User: The target is the Tox-MPTase3 domain-containing protein from Crenothrix sp. D3.

Target sequence: MKFSIADRATYPKLYRYIRYSMPQVATVGTIINNLQTYGSLSATQSRHALAWGNNPLIIITPLSTGQCGVPAANGCFRAASPDQIEIALDRALEFENGDAAATELTSSGRSVYVVGTTILHELCHWGRQLNGKPYTGIGEEGVDFEVATYGRNVG

Starting minibinder: MSEAFQKLLEELVVVMSKEKGSSPKNIKEFLKFQYEMQNGSLKKFIELMAEMFTGSNADPFEDFNSAPYSSKFMKDLDDILEKYLKKQQ

Predicted starting complex, target first:
């Protein structure tokens, strides 16, 4: 994943999370398998995407007033911009400020970061586009990924 | 892959598998990939590993620790990295 120089300065905690923490997700077999099932990503493609310096580029933008085709979204992937994924400004600020809303419980009671679960959700859309398997309108692959991984849709 | 990296990899897989639960295969593939991303520089790889474990992270998954790393893991990791950093001259 990549993060712009300006965003690294604005969101230093999120920057370190993207650069140093998100790559470690590649050690989690359940996530790698679910990125393959729901995101069409091979294990190698997932390690590459999760590694610092590779696509996708993470974009912080307002998504709470219909900008992603729903009333509020935590993240967004746009087929017209296939090399980036978007994270809602509100979610990025909550993570950066250490707000209680930055974490949620899985169905098993584990604490997870909403920005982390959102990035992986959007990687499912990104991965399907990368591998020529666009969204068909049957189910929502990012939601299906979250249910399979966390036991519920997070955030 | 250098003999030094191979030995470092084996030691890191042991301590990381113990701290993160039992996923030695995925940890090994992760470490190899991170080493290759440093263009085979063992020094840059060691510096990267040290940086990765100074951050606090919630573990979002069963196999990914959400708690701060244990004091034993941090000590064992620092000892391993220092040993192989000294070998770099």
């Amino acid at each position: 994943m990549k993060f712009s120089i300006a965003d690294r300065a604005t969101y230093p905690k999120l920057y370190r999370y993207i650069r140093y923490s998100m790559p470690q997700v590649a050690t989690v077999g359940t996530i790698i398998n679910n990125l393959q099932t729901y995101g069409s990503l091979s294990a190698t493609q997932s390690r590459h995407a999760l590694a610092w310096g590779n696509n996708p580029l993470i974009i912080i933008t307002p998504l709470s007033t219909g900008q992603c085709g729903v009333p509020a979204a935590n993240g967004c992937f746009r087929a017209a911009s296939p090399d980036q994924i978007e994270i809602a400004l509100d979610r990025a600020l909550e993570f950066e400020n250490g707000d209680a809303a930055a974490t949620e419980l899985t169905s098993s009671g584990r604490s997870v970061y909403v920005v982390g679960t959102t990035i992986l959700h959007e990687l499912c859309h990104w991965g399907r586009q990368l591998n020529g398997k666009p969204y068909t309108g049957i189910g929502e692959e990012g939601v299906d990924f979250e249910v399979a991984t966390y036991g519920r849709n997070v955030g | 892959m250098s003999e030094a990296f191979q030995k470092l990899l084996e030691e890191l897989v042991v301590v990381m598998s113990k701290e993160k639960g039992s996923s030695p295969k995925n940890i090994k593939e992760f470490l190899k990939f991170q080493y290759e991303m440093q263009n085979g520089s063992l020094k840059k790889f060691i510096e990267l590993m040290a940086e990765m474990f100074t951050g606090s992270n919630a573990d979002p998954f069963e196999d990914f620790n959400s708690a701060p790393y244990s004091s034993k893991f941090m000590k064992d990791l620092d000892d391993i990295l220092e040993k192989y950093l000294k070998k770099q001259q």

Model: All structures and binding outcomes here are computed, not measured.

User: What does S66G do in the binder's loop?

Model: Predicted affinity increases. S66 has no stable target contact, while G66 grazes the target's R110 and S111. Glycine may let the loop settle closer, though the contacts explain little, and binder E51 loses its salt bridge to target R16. This variant becomes the current lead.

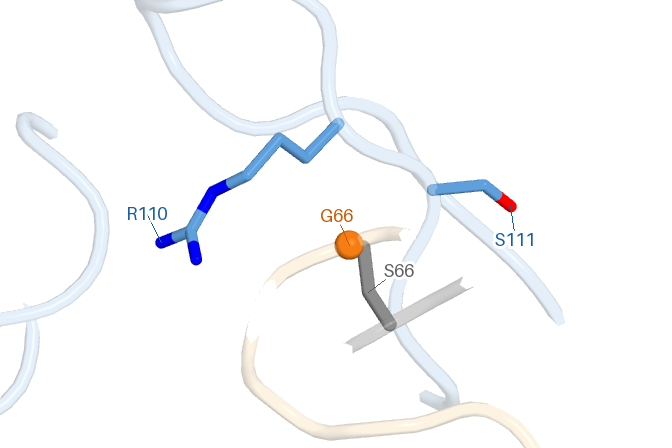
S66G near target R110 and S111, with the old side chain gray, the new one orange and target residues blue. Here and below, any dashes link polar atoms that lie close in one sampled model; a bond that most other predictions lack is treated as absent in the text.

User: And F53Y, in helix 3?

Model: It increases predicted affinity and is carried forward. Both rings rest against target Q24. Elsewhere, binder E51 regains its salt bridge to target R16, which binder N57 now packs against and hydrogen-bonds to, so the added hydroxyl may help indirectly.

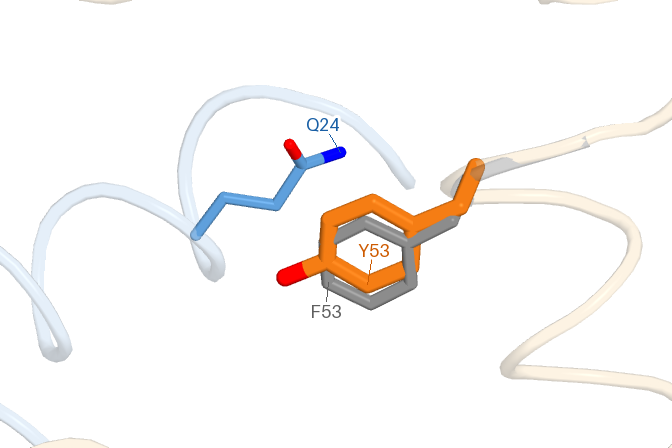
F53Y beside target Q24.

User: What about M37S in helix 2 with D63E in helix 4?

Model: Predicted affinity holds steady, so neither is kept. Serine gives up methionine's faint contact with target W52 and N54, while the longer glutamate just reaches target Y113. Binder E62 gains packing on target R110, but binder N57 leaves target R16. These shifts may cancel.

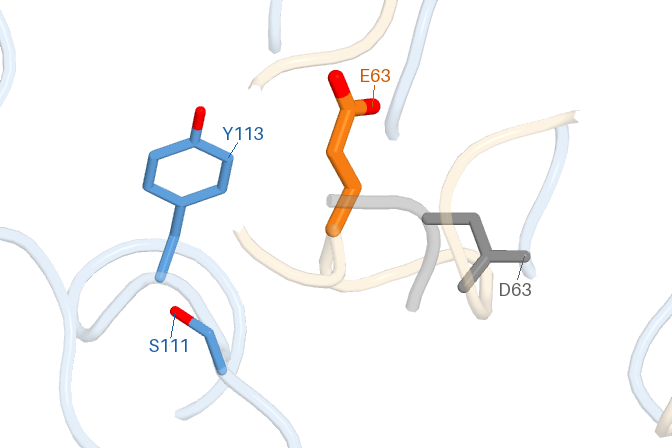
D63E near target S111 and Y113.

User: How does N65F fare, in helix 4?

Model: There is little change in predicted affinity. A backbone hydrogen bond to target R110 gives way to ring packing on target V28, apparently an even trade. The current lead stays.

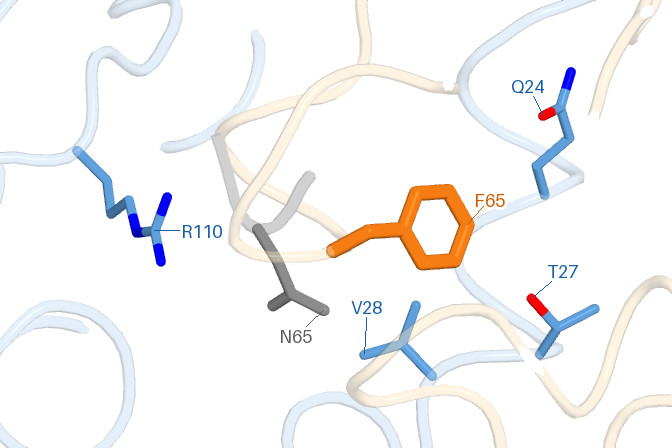
N65F with target Q24, T27, V28 and R110.

User: What happens with M52R, in helix 3?

Model: Predicted affinity decreases sharply, and the variant is dropped. M52 lies against target Y20, P23 and Q24, with a backbone hydrogen bond to Q24. Arginine yields no reliable pose, plausibly because its charged end suits this largely nonpolar contact poorly.

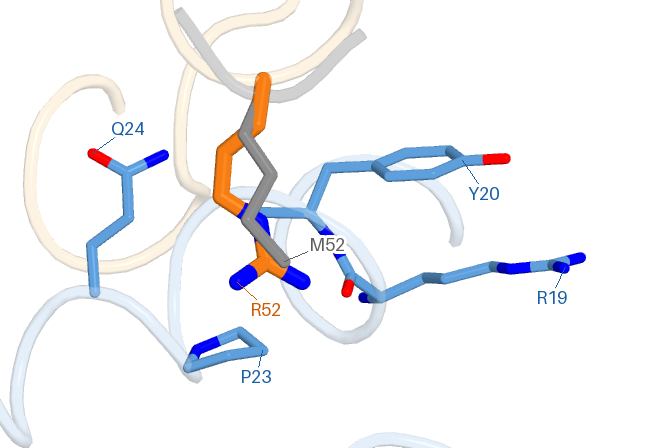
M52R overlaid on the earlier pose, near target Y20, P23 and Q24.

User: And E51K in helix 3 with F64Y in helix 4?

Model: The pair brings a large decrease in predicted affinity and is discarded. In the current lead, E51 pairs with target R16 and leans on Y20, while F64 packs against target V25, I31 and L120. The variant cannot be placed confidently. Lysine might repel R16, or tyrosine's hydroxyl might disturb a greasy patch, but the effects cannot be separated.

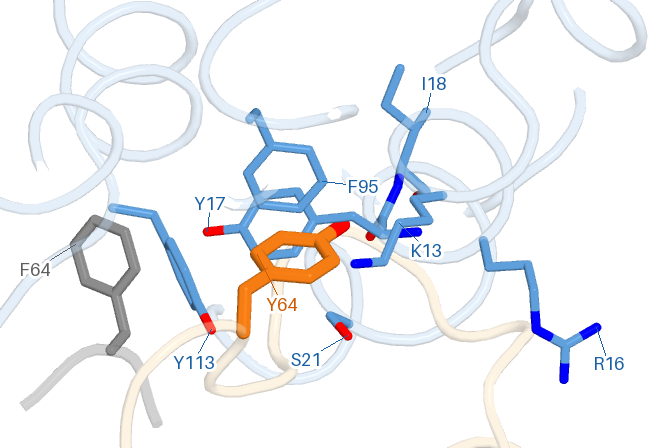
F64Y overlaid on the earlier pose, near target Y17, S21 and Y113.

User: What does the loop substitution S22Y do?

Model: Predicted affinity decreases, so serine stays. S22 brushes target T27, whereas tyrosine packs against target V28. That added packing does not explain the loss.

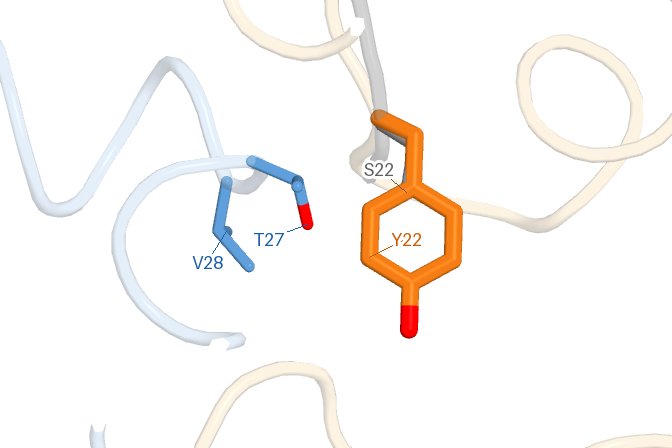
S22Y beside target T27 and V28.

User: How about F33V, in helix 2?

Model: Here predicted affinity increases, giving a new lead. Valine keeps phenylalanine's packing on target R47 and H48 but releases A51. Binder N26 trades packing on target T27 for hydrogen bonds to R47 and the A26 backbone. Binder F30 gains contact with target A26, while binder S23 loses a backbone hydrogen bond to T27. The smaller side chain may let the helix reseat.

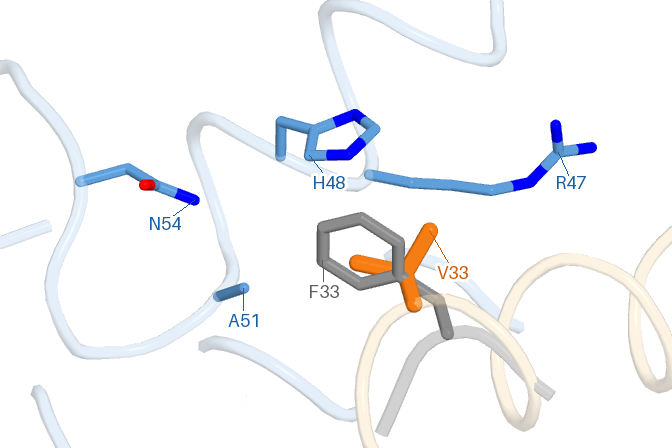
F33V with target R47, H48, A51 and N54.

User: What does M52R do in this background?

Model: Again, predicted affinity decreases steeply. Methionine's contacts with target Y20, P23 and Q24 give way to an uncertain pose, reinforcing the inference that arginine fits badly here. M52 remains.

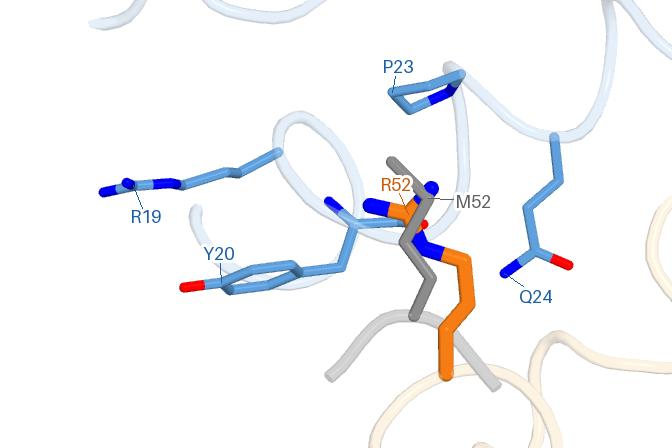
M52R with target R19, Y20, P23 and Q24.

User: And E62N, in helix 4?

Model: Predicted affinity is essentially unchanged. Glutamate skims target Y113, and asparagine skims S21 and Q24 as well. Such light contacts probably contribute little, and E62 stays.

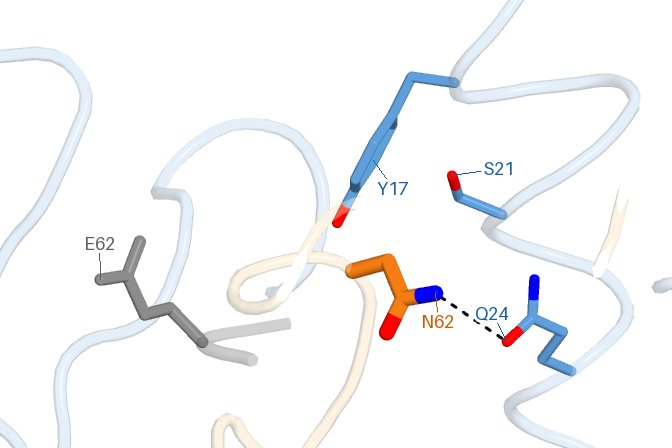
E62N near target Y17, S21 and Q24.

User: What about F64V, in the same helix?

Model: It leaves predicted affinity about level and is not kept. F64 packs on target V25, whereas valine makes no lasting contact, and binder E36 loses its hydrogen bond to target H48. The ring seems dispensable in this background.

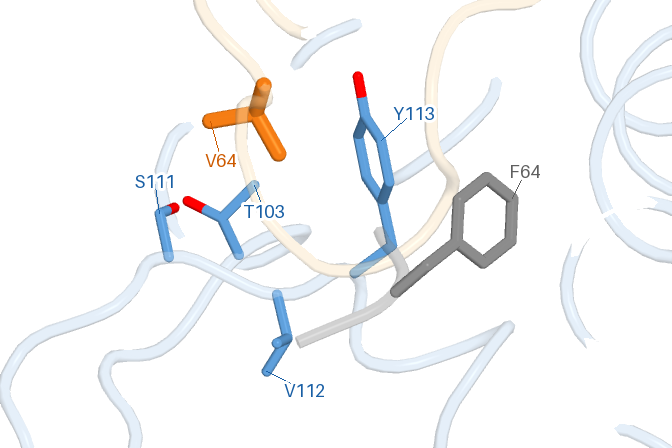
F64V near target T103, S111, V112 and Y113.

User: How does N65Y compare?

Model: Predicted affinity scarcely moves, so N65 remains. Like phenylalanine, tyrosine exchanges the backbone hydrogen bond to target R110 for packing on V28. Binder Y69 gains packing on target Q24, but binder I27 leaves target T27, and binder E51 and N57 lose their polar links to target R16. Neither ring offers a net benefit.

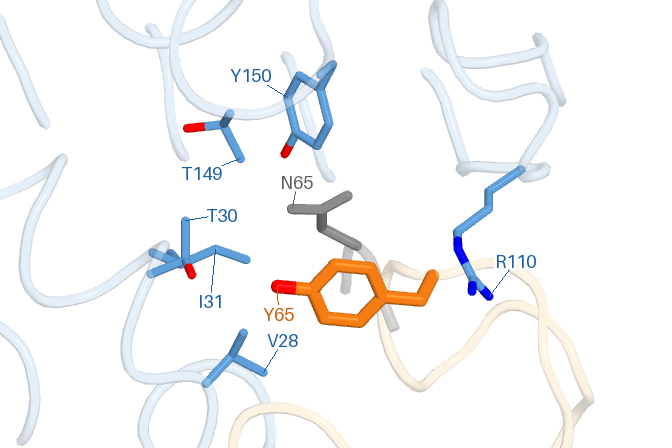
N65Y with target V28, I31, R110 and Y150.

User: And A67R, in the loop?

Model: Predicted affinity stays much the same, and the current lead stands. Neither side chain engages the target consistently, which probably explains the tolerance, although binder Y69 gains packing on target Q24.

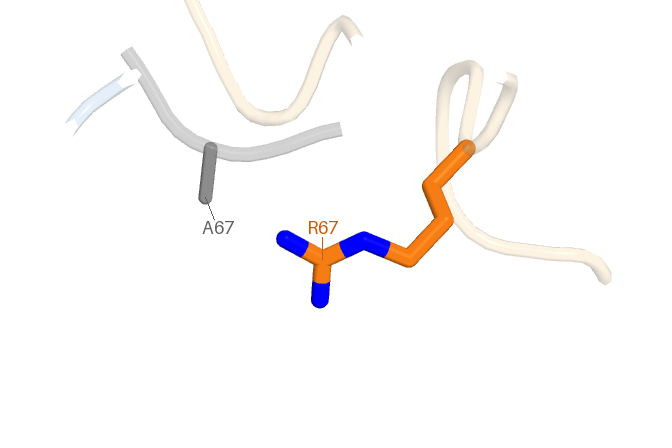
A67R, with no target residue close enough to draw.

User: What about P60I with D63E, both in helix 4?

Model: Together they increase predicted affinity, and both are carried forward. Neither original residue has a steady target contact. I60 nestles against target Y17, S21, M22, Q24 and V25. E63 packs on target V112 and Y113 and hydrogen-bonds to Y17 and the Y113 backbone. Binder N57 gains a backbone hydrogen bond to target Q24, and binder F64 reaches target V28, while the salt bridge and hydrogen bond to target R16 disappear.

Isoleucine offers nonpolar bulk and glutamate extra reach, which may anchor the helix. D63E brought no predicted gain alongside M37S, but neither substitution is tested alone, so credit goes to the pair.

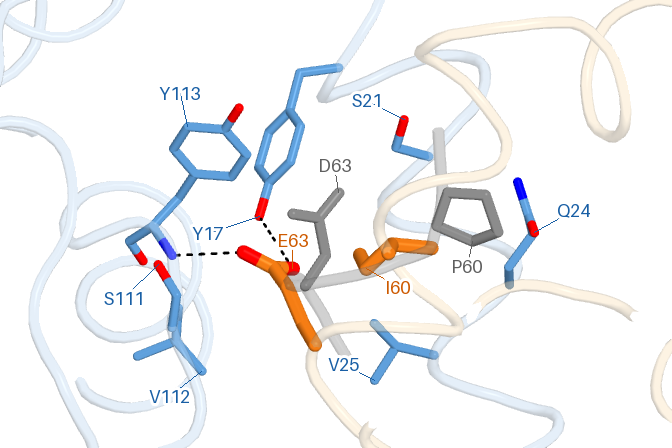
P60I and D63E with target Y17, S21, Q24, V25, V112 and Y113.

User: And V33A in helix 2 with E51D in helix 3?

Model: Predicted affinity decreases greatly, and both are rejected. Alanine loses valine's packing on target R47 and H48, while aspartate keeps glutamate's contact with target Y20. Binder N26, E36 and N57 lose hydrogen bonds to target T27, H48 and Q24, respectively. Alanine may be too small, but E51D could also be responsible.

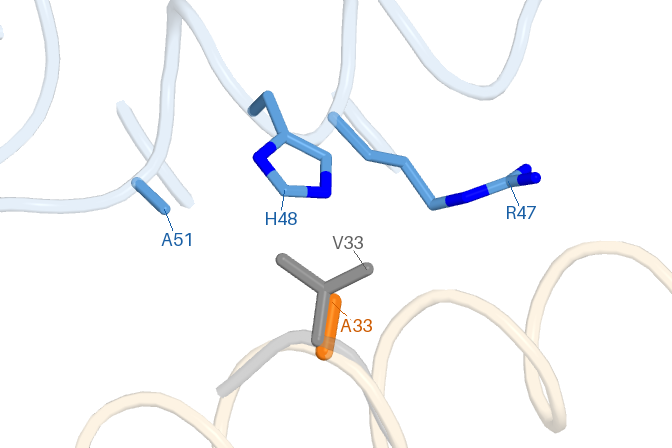
V33A beside target R47, H48 and A51.

User: What does Q34R do, in helix 2?

Model: A large decrease in predicted affinity follows, so glutamine stays. Q34 only lightly touches target P23 and A51, yet the arginine variant has no dependable pose. Crowding or repulsion from target R47 is possible, but the contacts do not settle it.

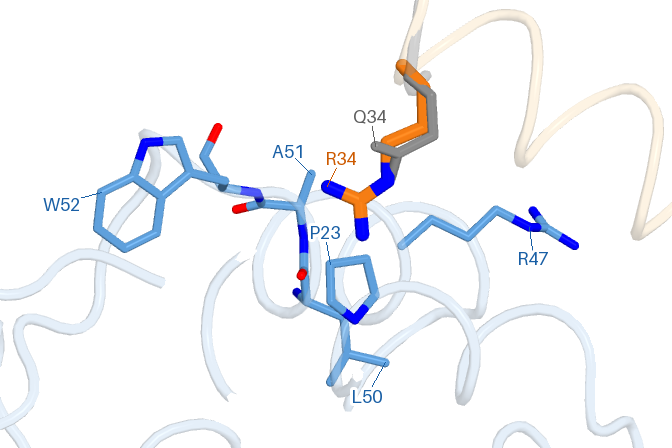
Q34R overlaid on the earlier pose, near target P23, R47 and A51.

User: Which design is best overall, and what does this target want?

Model: The best combines F33V, F53Y, P60I, D63E and S66G. Its predicted affinity is far above the starting design's, and its interface is modelled confidently.

Final sequence: MSEAFQKLLEELVVVMSKEKGSSPKNIKEFLKVQYEMQNGSLKKFIELMAEMYTGSNADIFEEFNGAPYSSKFMKDLDDILEKYLKKQQ

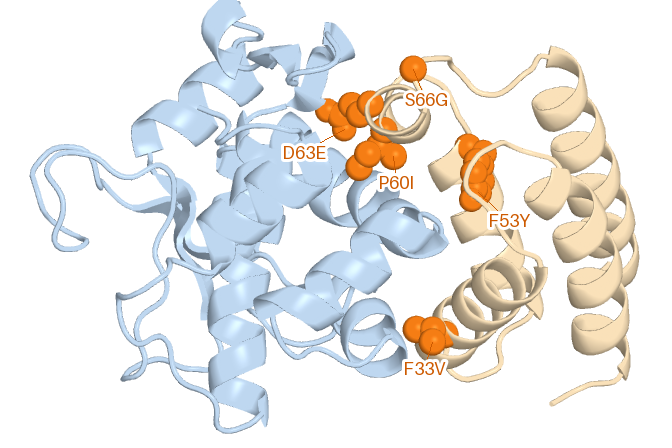
The final complex, with the target pale blue, the binder pale orange and the substituted side chains as orange spheres.

The predictions favor nonpolar and aromatic packing around the target's Y20, P23, Q24 and T27, supplied by binder I27, F30, L48, M52 and Y53. On helix 2, they favor a compact hydrophobic residue at 33 against target R47 and H48, with polar N26 and E36 making hydrogen bonds. On helix 4, they favor isoleucine at 60 paired with glutamate at 63, reaching target Y17, V25 and Y113. Glycine suits loop position 66.

Binder F64 fills a greasy patch around target V25, I31 and L120, though valine was tolerated earlier. The salt bridge to target R16 appears optional, and the substitutions tried at binder 62, 65 and 67 change little. The predictions argue against arginine at 34 or 52, tyrosine at 22, and the combinations E51K with F64Y and V33A with E51D.